# Shaping a nanobody against a bacterial addiction module antitoxin

The target is a bacterial protein annotated as an addiction module antitoxin, or possibly one domain of it. The nanobody's site combines the edge of a β-strand with a neighbouring helical surface.

Target sequence: MVSYKIKFKKVAEKDLRKIPKNTIPKIIKAIHELASNPRPQGVKKLKTFNHSYRIRVGKYRVLYTIEDKFLIIEVIRIRHRKDAYRR

Starting nanobody: EVQLVESGGGLVQPGGSLRLSCAASGFIDSLAVMGWFRQAPGQEREFVAAIRWLGGNTDYSDSAEGRFTISRDNAKNTVYLQMNSLKPEDTGVYFCARRDLFSPGKRYDVWGQGTQVTVSS

Computed backbone of the complex, before any changes:
Amino acid sequence: MVSYKIKFKKVAEKDLRKIPKNTIPKIIKAIHELASNPRPQGVKKLKTFNHSYRIRVGKYRVLYTIEDKFLIIEVIRIRHRKDAYRR
Amino acid sequence: EVQLVESGGGLVQPGGSLRLSCAASGFIDSLAVMGWFRQAPGQEREFVAAIRWLGGNTDYSDSAEGRFTISRDNAKNTVYLQMNSLKPEDTGVYFCARRDLFSPGKRYDVWGQGTQVTVSS
Repeated sequence: MVSYKIKFKKVAEKDLRKIPKNTIPKIIKAIHELASNPRPQGVKKLKTFNHSYRIRVGKYRVLYTIEDKFLIIEVIRIRHRKDAYRR
Repeated sequence: EVQLVESGGGLVQPGGSLRLSCAASGFIDSLAVMGWFRQAPGQEREFVAAIRWLGGNTDYSDSAEGRFTISRDNAKNTVYLQMNSLKPEDTGVYFCARRDLFSPGKRYDVWGQGTQVTVSS
């Protein structure tokens, strides 16, 4: 059984602190599940960034990278869908 | 696999202070919770303090609150326990431990070897 280690970029940690407290547990749980299922059903691979993926958790999008050689998932950004212009 | 090594224990007078360090060899997962426990002779190991790696949220036992501070340094992969106003009742072996945020029953699954703290008049 393969399990990935989870890292957060500092900007993603900051993103998380801005999310309503009642929503944070659902997002953290979805991220935790990536450790055993890094490419879950419904994931989107992002062409413009190497090894980058996005999942949806309610109204939020979690951007992360997968480094299969080192079994590392790094959470890059967590954004509300309304923040698309800030890309 | 992470390995934990405690240091900073010693002999101190009542009312004194000590700072314990817990160095982690290897990668600490962002979803880890790091904790300090202590064990006096003939007693069960008891919870002292915990810190979530992500976000730094802390939790303390009743006996530690107000006197002890848990902290972490992500760059050094190190957890600290600053112990102030020490009492003879704080005497024991202090253990650093690690668990996953979602571990059933909040069970810690990696333990250090412990460092002795002795508070004597």

All structures and outcomes here are computed, with no measured affinities behind them. Residues are numbered sequentially along each chain, not by an antibody scheme.

The starting binder uses all three complementarity-determining regions (CDRs). In CDR1, Phe27, Asp29, Ser30 and Leu31 lie along the target strand from Lys5 to Phe8. Leu54 in CDR2 meets target Phe8 and Glu13, while Asp100 and Phe102 in CDR3 face the target helix carrying His32. Each variant is made from and compared with the working design, meaning the best so far.

## 1. G55L

Replacing Gly55 in CDR2 with leucine is expected to enhance affinity. Glycine has no lasting contact, whereas leucine rests against target Leu16 and Arg17 and forms a backbone hydrogen bond with Arg17. Covering this helical patch with a nonpolar side chain probably outweighs the apparent costs: binder Ser30 loses contact with target Lys7, and the binder's framework Arg72 now lies near the like charge of target Arg17. G55L joins the working design.

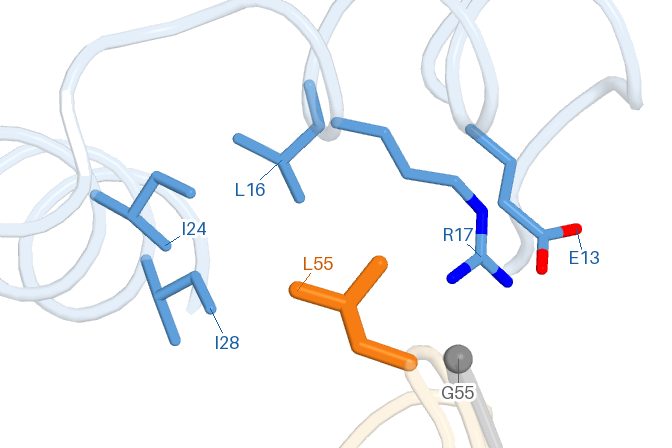
G55L, with the old residue in gray, the new side chain in orange, and target Glu13, Leu16, Arg17, Ile24 and Ile28 in blue. These views use one predicted model apiece and draw its polar contacts as dashes; the discussion ignores those that don't recur across predictions.

## 2. D29Q and L31M

These CDR1 replacements give a large predicted loss. Asp29 lies against target Ile6 and hydrogen-bonds to its backbone, but Gln29 only grazes target Glu13. Leu31 contacts target Ile6 and His32, whereas Met31 meets Ile28 instead. Both positions thus leave the strand, though their shares of the loss cannot be separated.

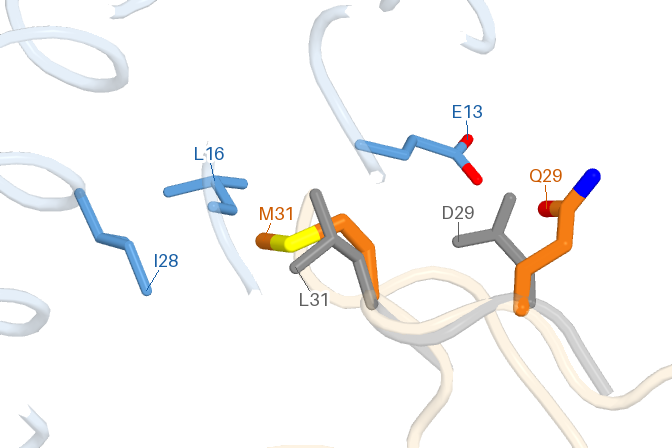
D29Q and L31M near target Glu13, Leu16 and Ile28, with the old binder superposed on the new pose.

## 3. S30W and F102T

With S30W in CDR1 and F102T in CDR3, the variant comes out far behind in the prediction. Ser30 normally hydrogen-bonds to the backbone of target Ile6 and Phe8, and binder Phe102 covers target Ile28, Lys29 and His32. The variant cannot be placed reliably, so its contacts are unknown. Crowding at the strand, removal of the aromatic ring, or both could be responsible.

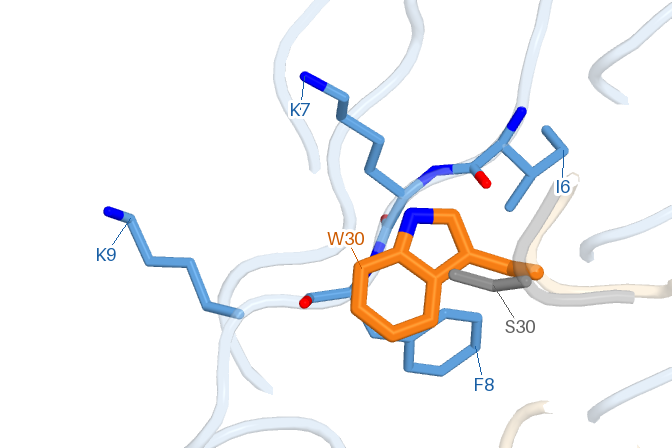
S30W beside target Ile6, Lys7, Phe8 and Lys9, with the variant superposed on the earlier pose.

## 4. D100T and F102T

The predicted effect of these two CDR3 threonines is strongly negative. Thr100 loses the hydrogen bond that aspartate makes to target His32. Thr102 still touches that histidine but no longer reaches target Ile28 or Lys29. Threonine seems too small to cover the helix as a ring does, although neither replacement is isolated here.

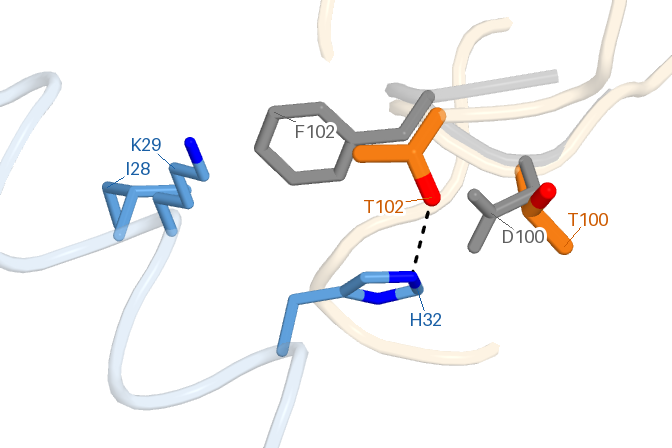
D100T and F102T with target Ile28, Lys29 and His32.

## 5. L31I and D100N

Combining L31I in CDR1 with D100N in CDR3 is expected to reduce affinity sharply. Both original residues contact target His32, and the leucine also meets target Ile6. No dependable binding arrangement emerges for the variant. The replacements look conservative, but one moves a branch closer to the backbone and the other removes a charge, and either might matter.

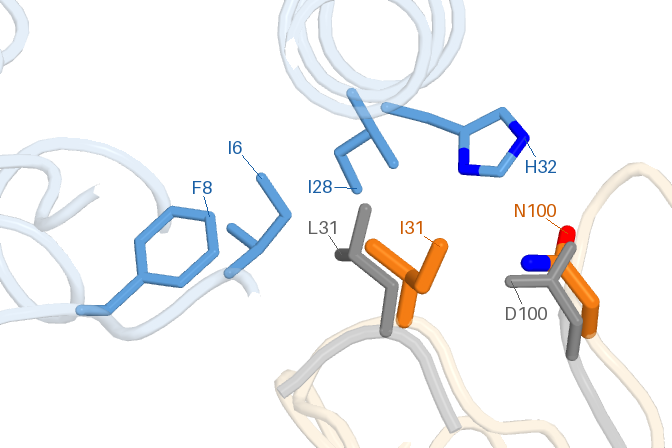
L31I and D100N with target Ile6, Phe8, Ile28 and His32.

## 6. F102S

F102S in CDR3 brings a large predicted loss by itself. The ring that spans target Ile28, Lys29 and His32 is gone, and the binder's position becomes uncertain. This suggests that the helix needs a broad side chain across its face, which also fits both variants containing F102T.

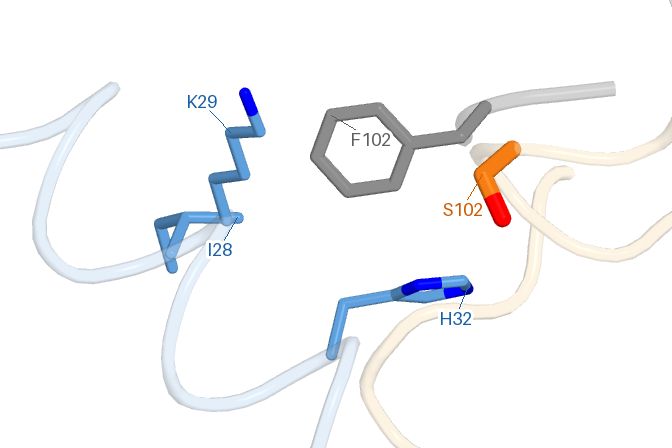
F102S with target Ile28, Lys29 and His32.

## 7. L55I

Exchanging CDR2 Leu55 for isoleucine puts the variant far behind in the prediction. Leucine fits against target Leu16 and Arg17, but its isomer yields no trustworthy complex. Since both are similarly hydrophobic, shape is the likely cause. Branching at the β-carbon may disturb the fit or the backbone conformation that allows the hydrogen bond to target Arg17.

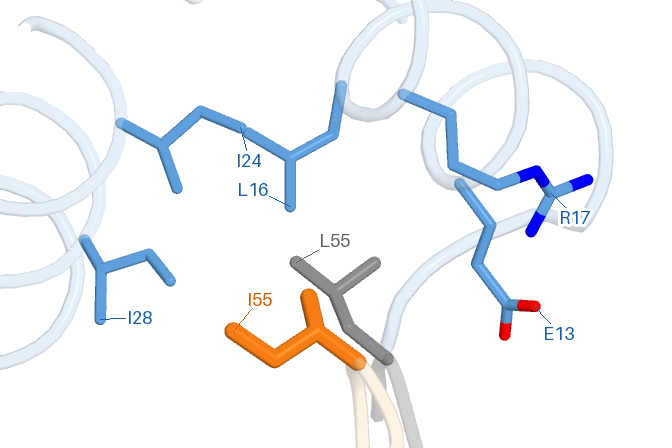
L55I with target Glu13, Leu16, Arg17, Ile24 and Ile28.

## 8. D100Y

D100Y in CDR3 leaves predicted affinity essentially unchanged. Tyrosine gives up the hydrogen bond to target His32 and only brushes target Lys5, while binder Ser30 regains contact with target Lys7. Aspartate therefore appears dispensable, which hints, without proving, that the partner replacements drive the losses in variants 4 and 5. The working design keeps Asp100.

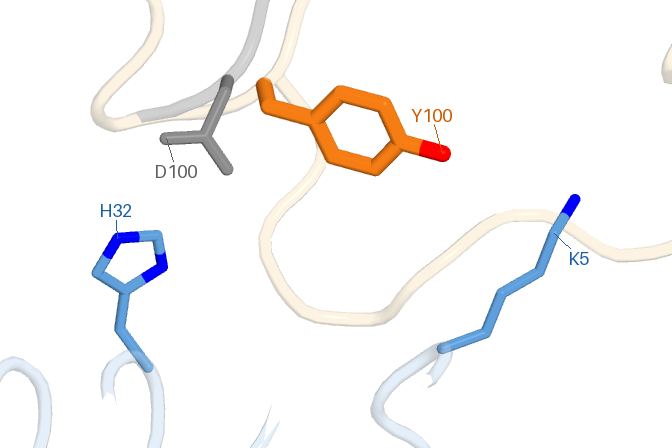
D100Y with target Lys5 and His32.

## 9. D29M

For D29M in CDR1, the predicted effect is strongly negative. Methionine makes no lasting contact in place of aspartate's hold on target Ile6. The binder shifts, and its Ser30 loses the hydrogen bonds to the target strand. New contacts, from binder Leu31, Leu54 and Leu55 to target Phe8, Leu16 and Ile24 respectively, do not compensate. The short, polar Asp29 probably helps keep CDR1 aligned with the strand.

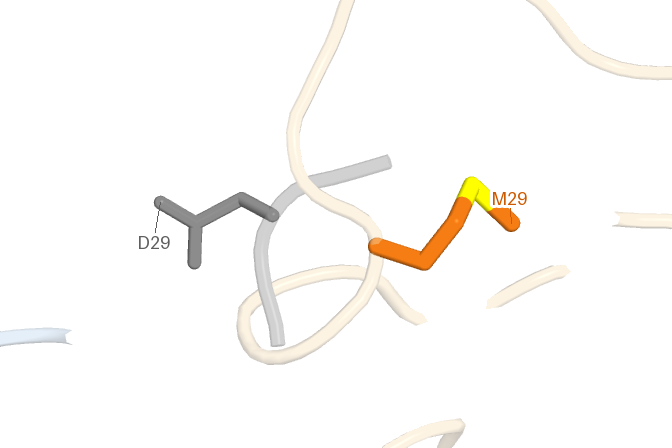
D29M, with the old binder superposed on the new pose and no target residue close enough to draw.

## 10. R52L

R52L in CDR2 is expected to reduce affinity greatly. Neither arginine nor leucine has a persistent target contact, and the only contact change is that binder Asp29 now meets target Lys5. The contacts do not explain this result.

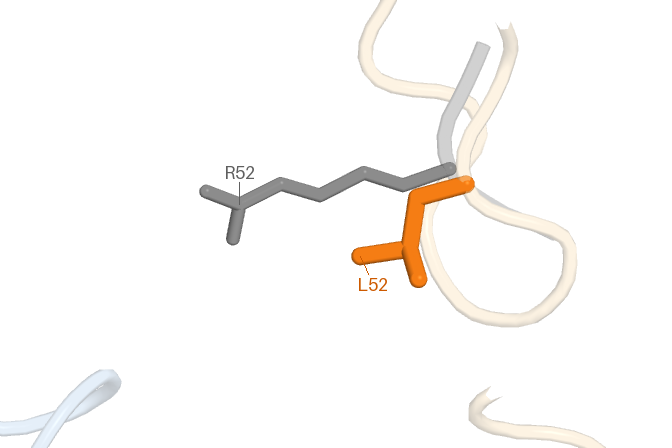
R52L, with no target residue close enough to draw.

## 11. D29W and S30F

Placing aromatic residues at both of these CDR1 positions produces a large predicted loss. Asp29 and Ser30 hydrogen-bond to the target strand, whereas the variant has no reliably modelled position. Bulky rings plausibly prevent the close approach that those bonds require, though either replacement could dominate.

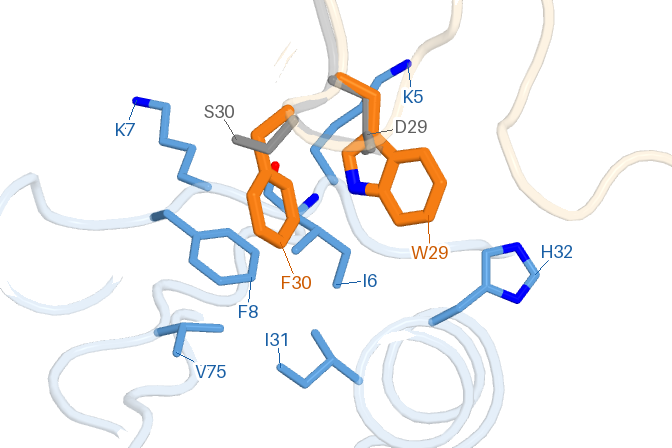
D29W and S30F superposed on the earlier pose, near target Lys5 to Phe8, Ile31, His32 and Val75.

## 12. L54W

The CDR2 variant L54W comes out far behind in the prediction. Leucine sits against target Phe8 and Glu13, where strand and helix adjoin. With tryptophan the complex is too uncertain to assign contacts, but the indole may simply be too large for this space.

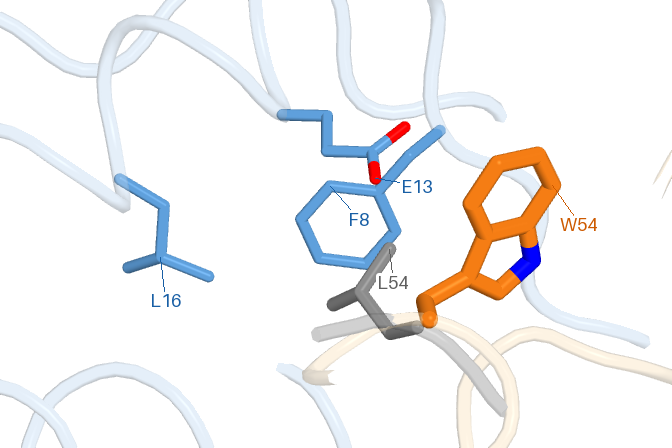
L54W superposed on the earlier pose, with target Phe8, Glu13 and Leu16.

## 13. A32S and F102Y

Together, A32S in CDR1 and F102Y in CDR3 give a predicted gain. Binder position 32 has no lasting target contact before or after. Tyr102 preserves the ring's contacts with target Ile28, Lys29 and His32 and adds a hydrogen bond to the Lys29 backbone. Elsewhere, binder Phe27 gains contact with target Ile6, and binder Ser30 with target Lys7.

The tyrosine hydroxyl is an attractive explanation, since it adds a polar bond without sacrificing the ring. An indirect contribution from Ser32 cannot be excluded, however. Both replacements join G55L in the working design.

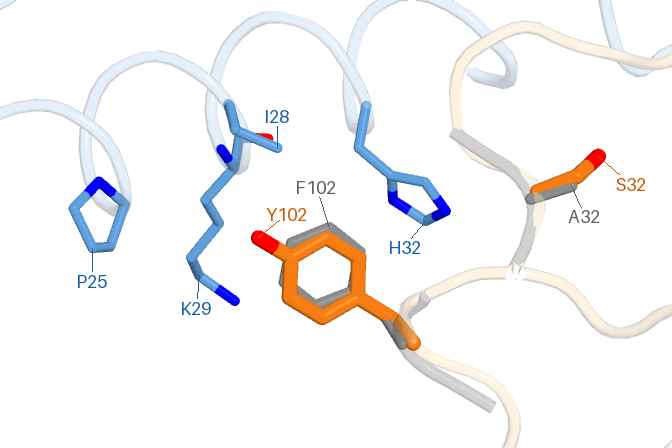
A32S and F102Y with target Pro25, Ile28, Lys29 and His32.

## 14. L55W

Enlarging CDR2 Leu55 to tryptophan has a strongly negative predicted effect. Tryptophan keeps contact with target Leu16 and Arg17 and extends to Ile24 and Ile28. However, the backbone hydrogen bond to target Arg17 disappears, and binder Ser30 loses target Lys7. The larger ring may gain its reach by displacing the loop, so wider contact need not mean a better fit.

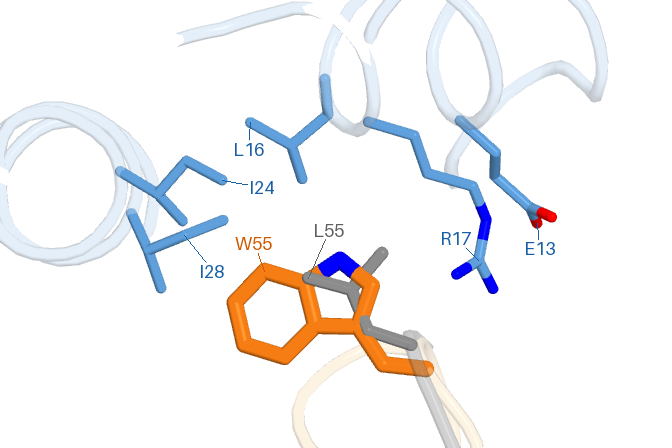
L55W with target Glu13, Leu16, Arg17, Ile24 and Ile28.

## 15. S30T and L101I

Pairing S30T in CDR1 with L101I in CDR3 is expected to reduce affinity substantially. Thr30 retains the hydrogen bonds to target Ile6 and still touches Phe8, but loses the bond to the Phe8 backbone and the contact with Lys7. Binder position 101 stays peripheral, grazing target His32 as well as Ile28. Binder Phe27 also loses target Ile6, and binder Leu55 its hydrogen bond to target Arg17. Threonine's extra methyl group may upset a tight fit at the strand, although L101I could contribute.

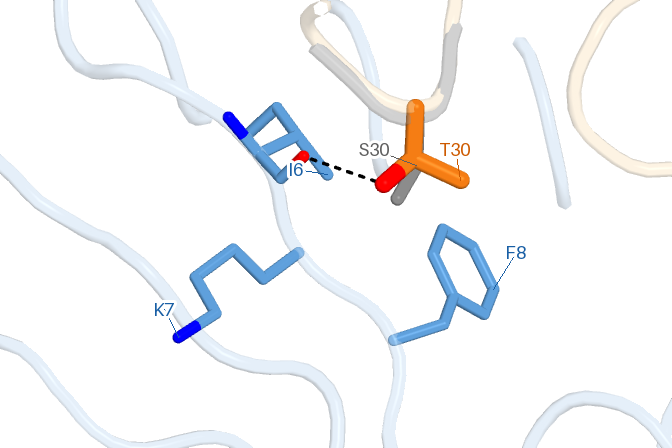
S30T with target Ile6, Lys7 and Phe8.

## 16. F27Q

A large predicted loss follows from F27Q in CDR1. Phenylalanine lies across target Lys5, Ile6 and Lys7, whereas glutamine only skims the lysines. Binder Asp29 no longer rests against target Ile6, and binder Ser30 loses both target Lys7 and its bond to the Phe8 backbone. Lysine has a long nonpolar stem, and a ring lying on these stems probably steadies the rest of the loop.

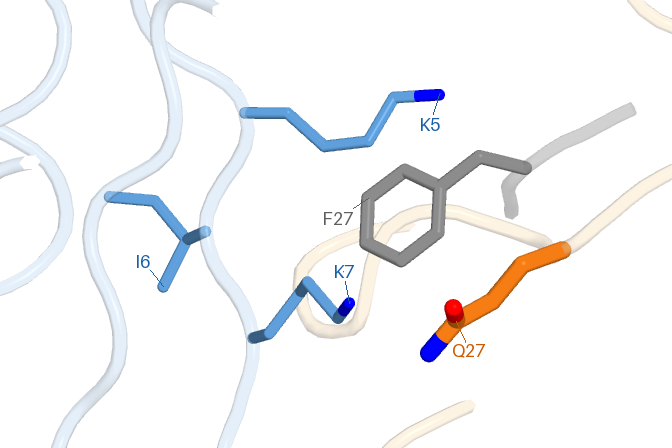
F27Q with target Lys5, Ile6 and Lys7.

## 17. S30Y

With S30Y in CDR1, the variant falls far behind in the prediction. Serine sits close enough to pair its backbone with that of target Ile6, while tyrosine gives no credible placement. This single replacement supports the inference that position 30 has little spare room, consistent with the variants carrying tryptophan, phenylalanine or threonine there.

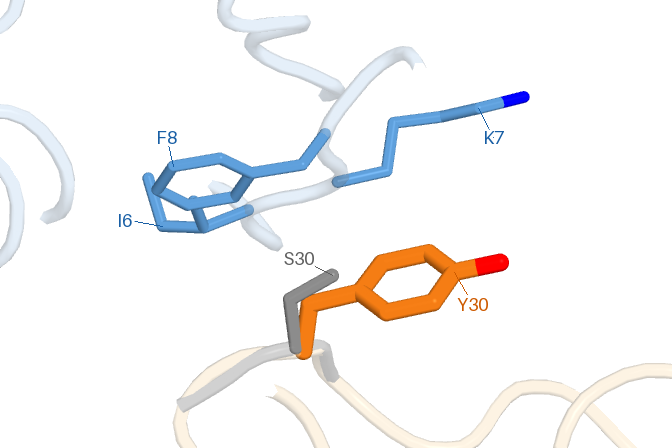
S30Y superposed on the earlier pose, with target Ile6, Lys7 and Phe8.

## The resulting design and what the target favors

The best design carries A32S, G55L and F102Y. It comes out far ahead of the starting nanobody in the prediction, and its interface is modelled with confidence.

Final nanobody: EVQLVESGGGLVQPGGSLRLSCAASGFIDSLSVMGWFRQAPGQEREFVAAIRWLLGNTDYSDSAEGRFTISRDNAKNTVYLQMNSLKPEDTGVYFCARRDLYSPGKRYDVWGQGTQVTVSS

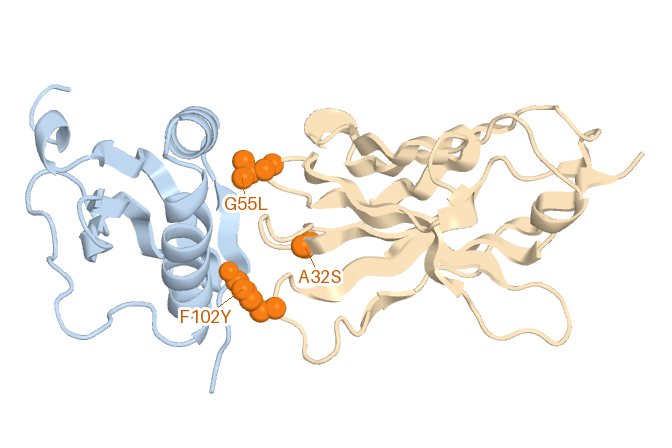
The final complex, with the target in pale blue, the binder in pale orange, and the A32S, G55L and F102Y side chains as orange spheres.

Along the target strand, the predictions favor a close-fitting CDR1: an aromatic Phe27 over the lysines, with a short, polar Asp29 and a small Ser30 bonding to the target backbone. Binder Leu31 bridges strand and helix, though it is never varied alone. In CDR2, they favor leucine at position 54, against target Phe8 and Glu13, and at position 55, against target Leu16 and Arg17. In CDR3, they favor an aromatic ring at position 102 across target Ile28, Lys29 and His32, with tyrosine, accompanied by binder Ser32, faring best. Binder position 100 accepts either aspartate or tyrosine.

The same predictions argue against added bulk at binder positions 29, 30 and 54, isoleucine or tryptophan at 55, and removal of the ring at 27 or 102. They also favor keeping binder Arg52, despite its lack of lasting contact. Overall, they favor side chains that cover the target's nonpolar surfaces while leaving the hydrogen bonds to its backbone intact.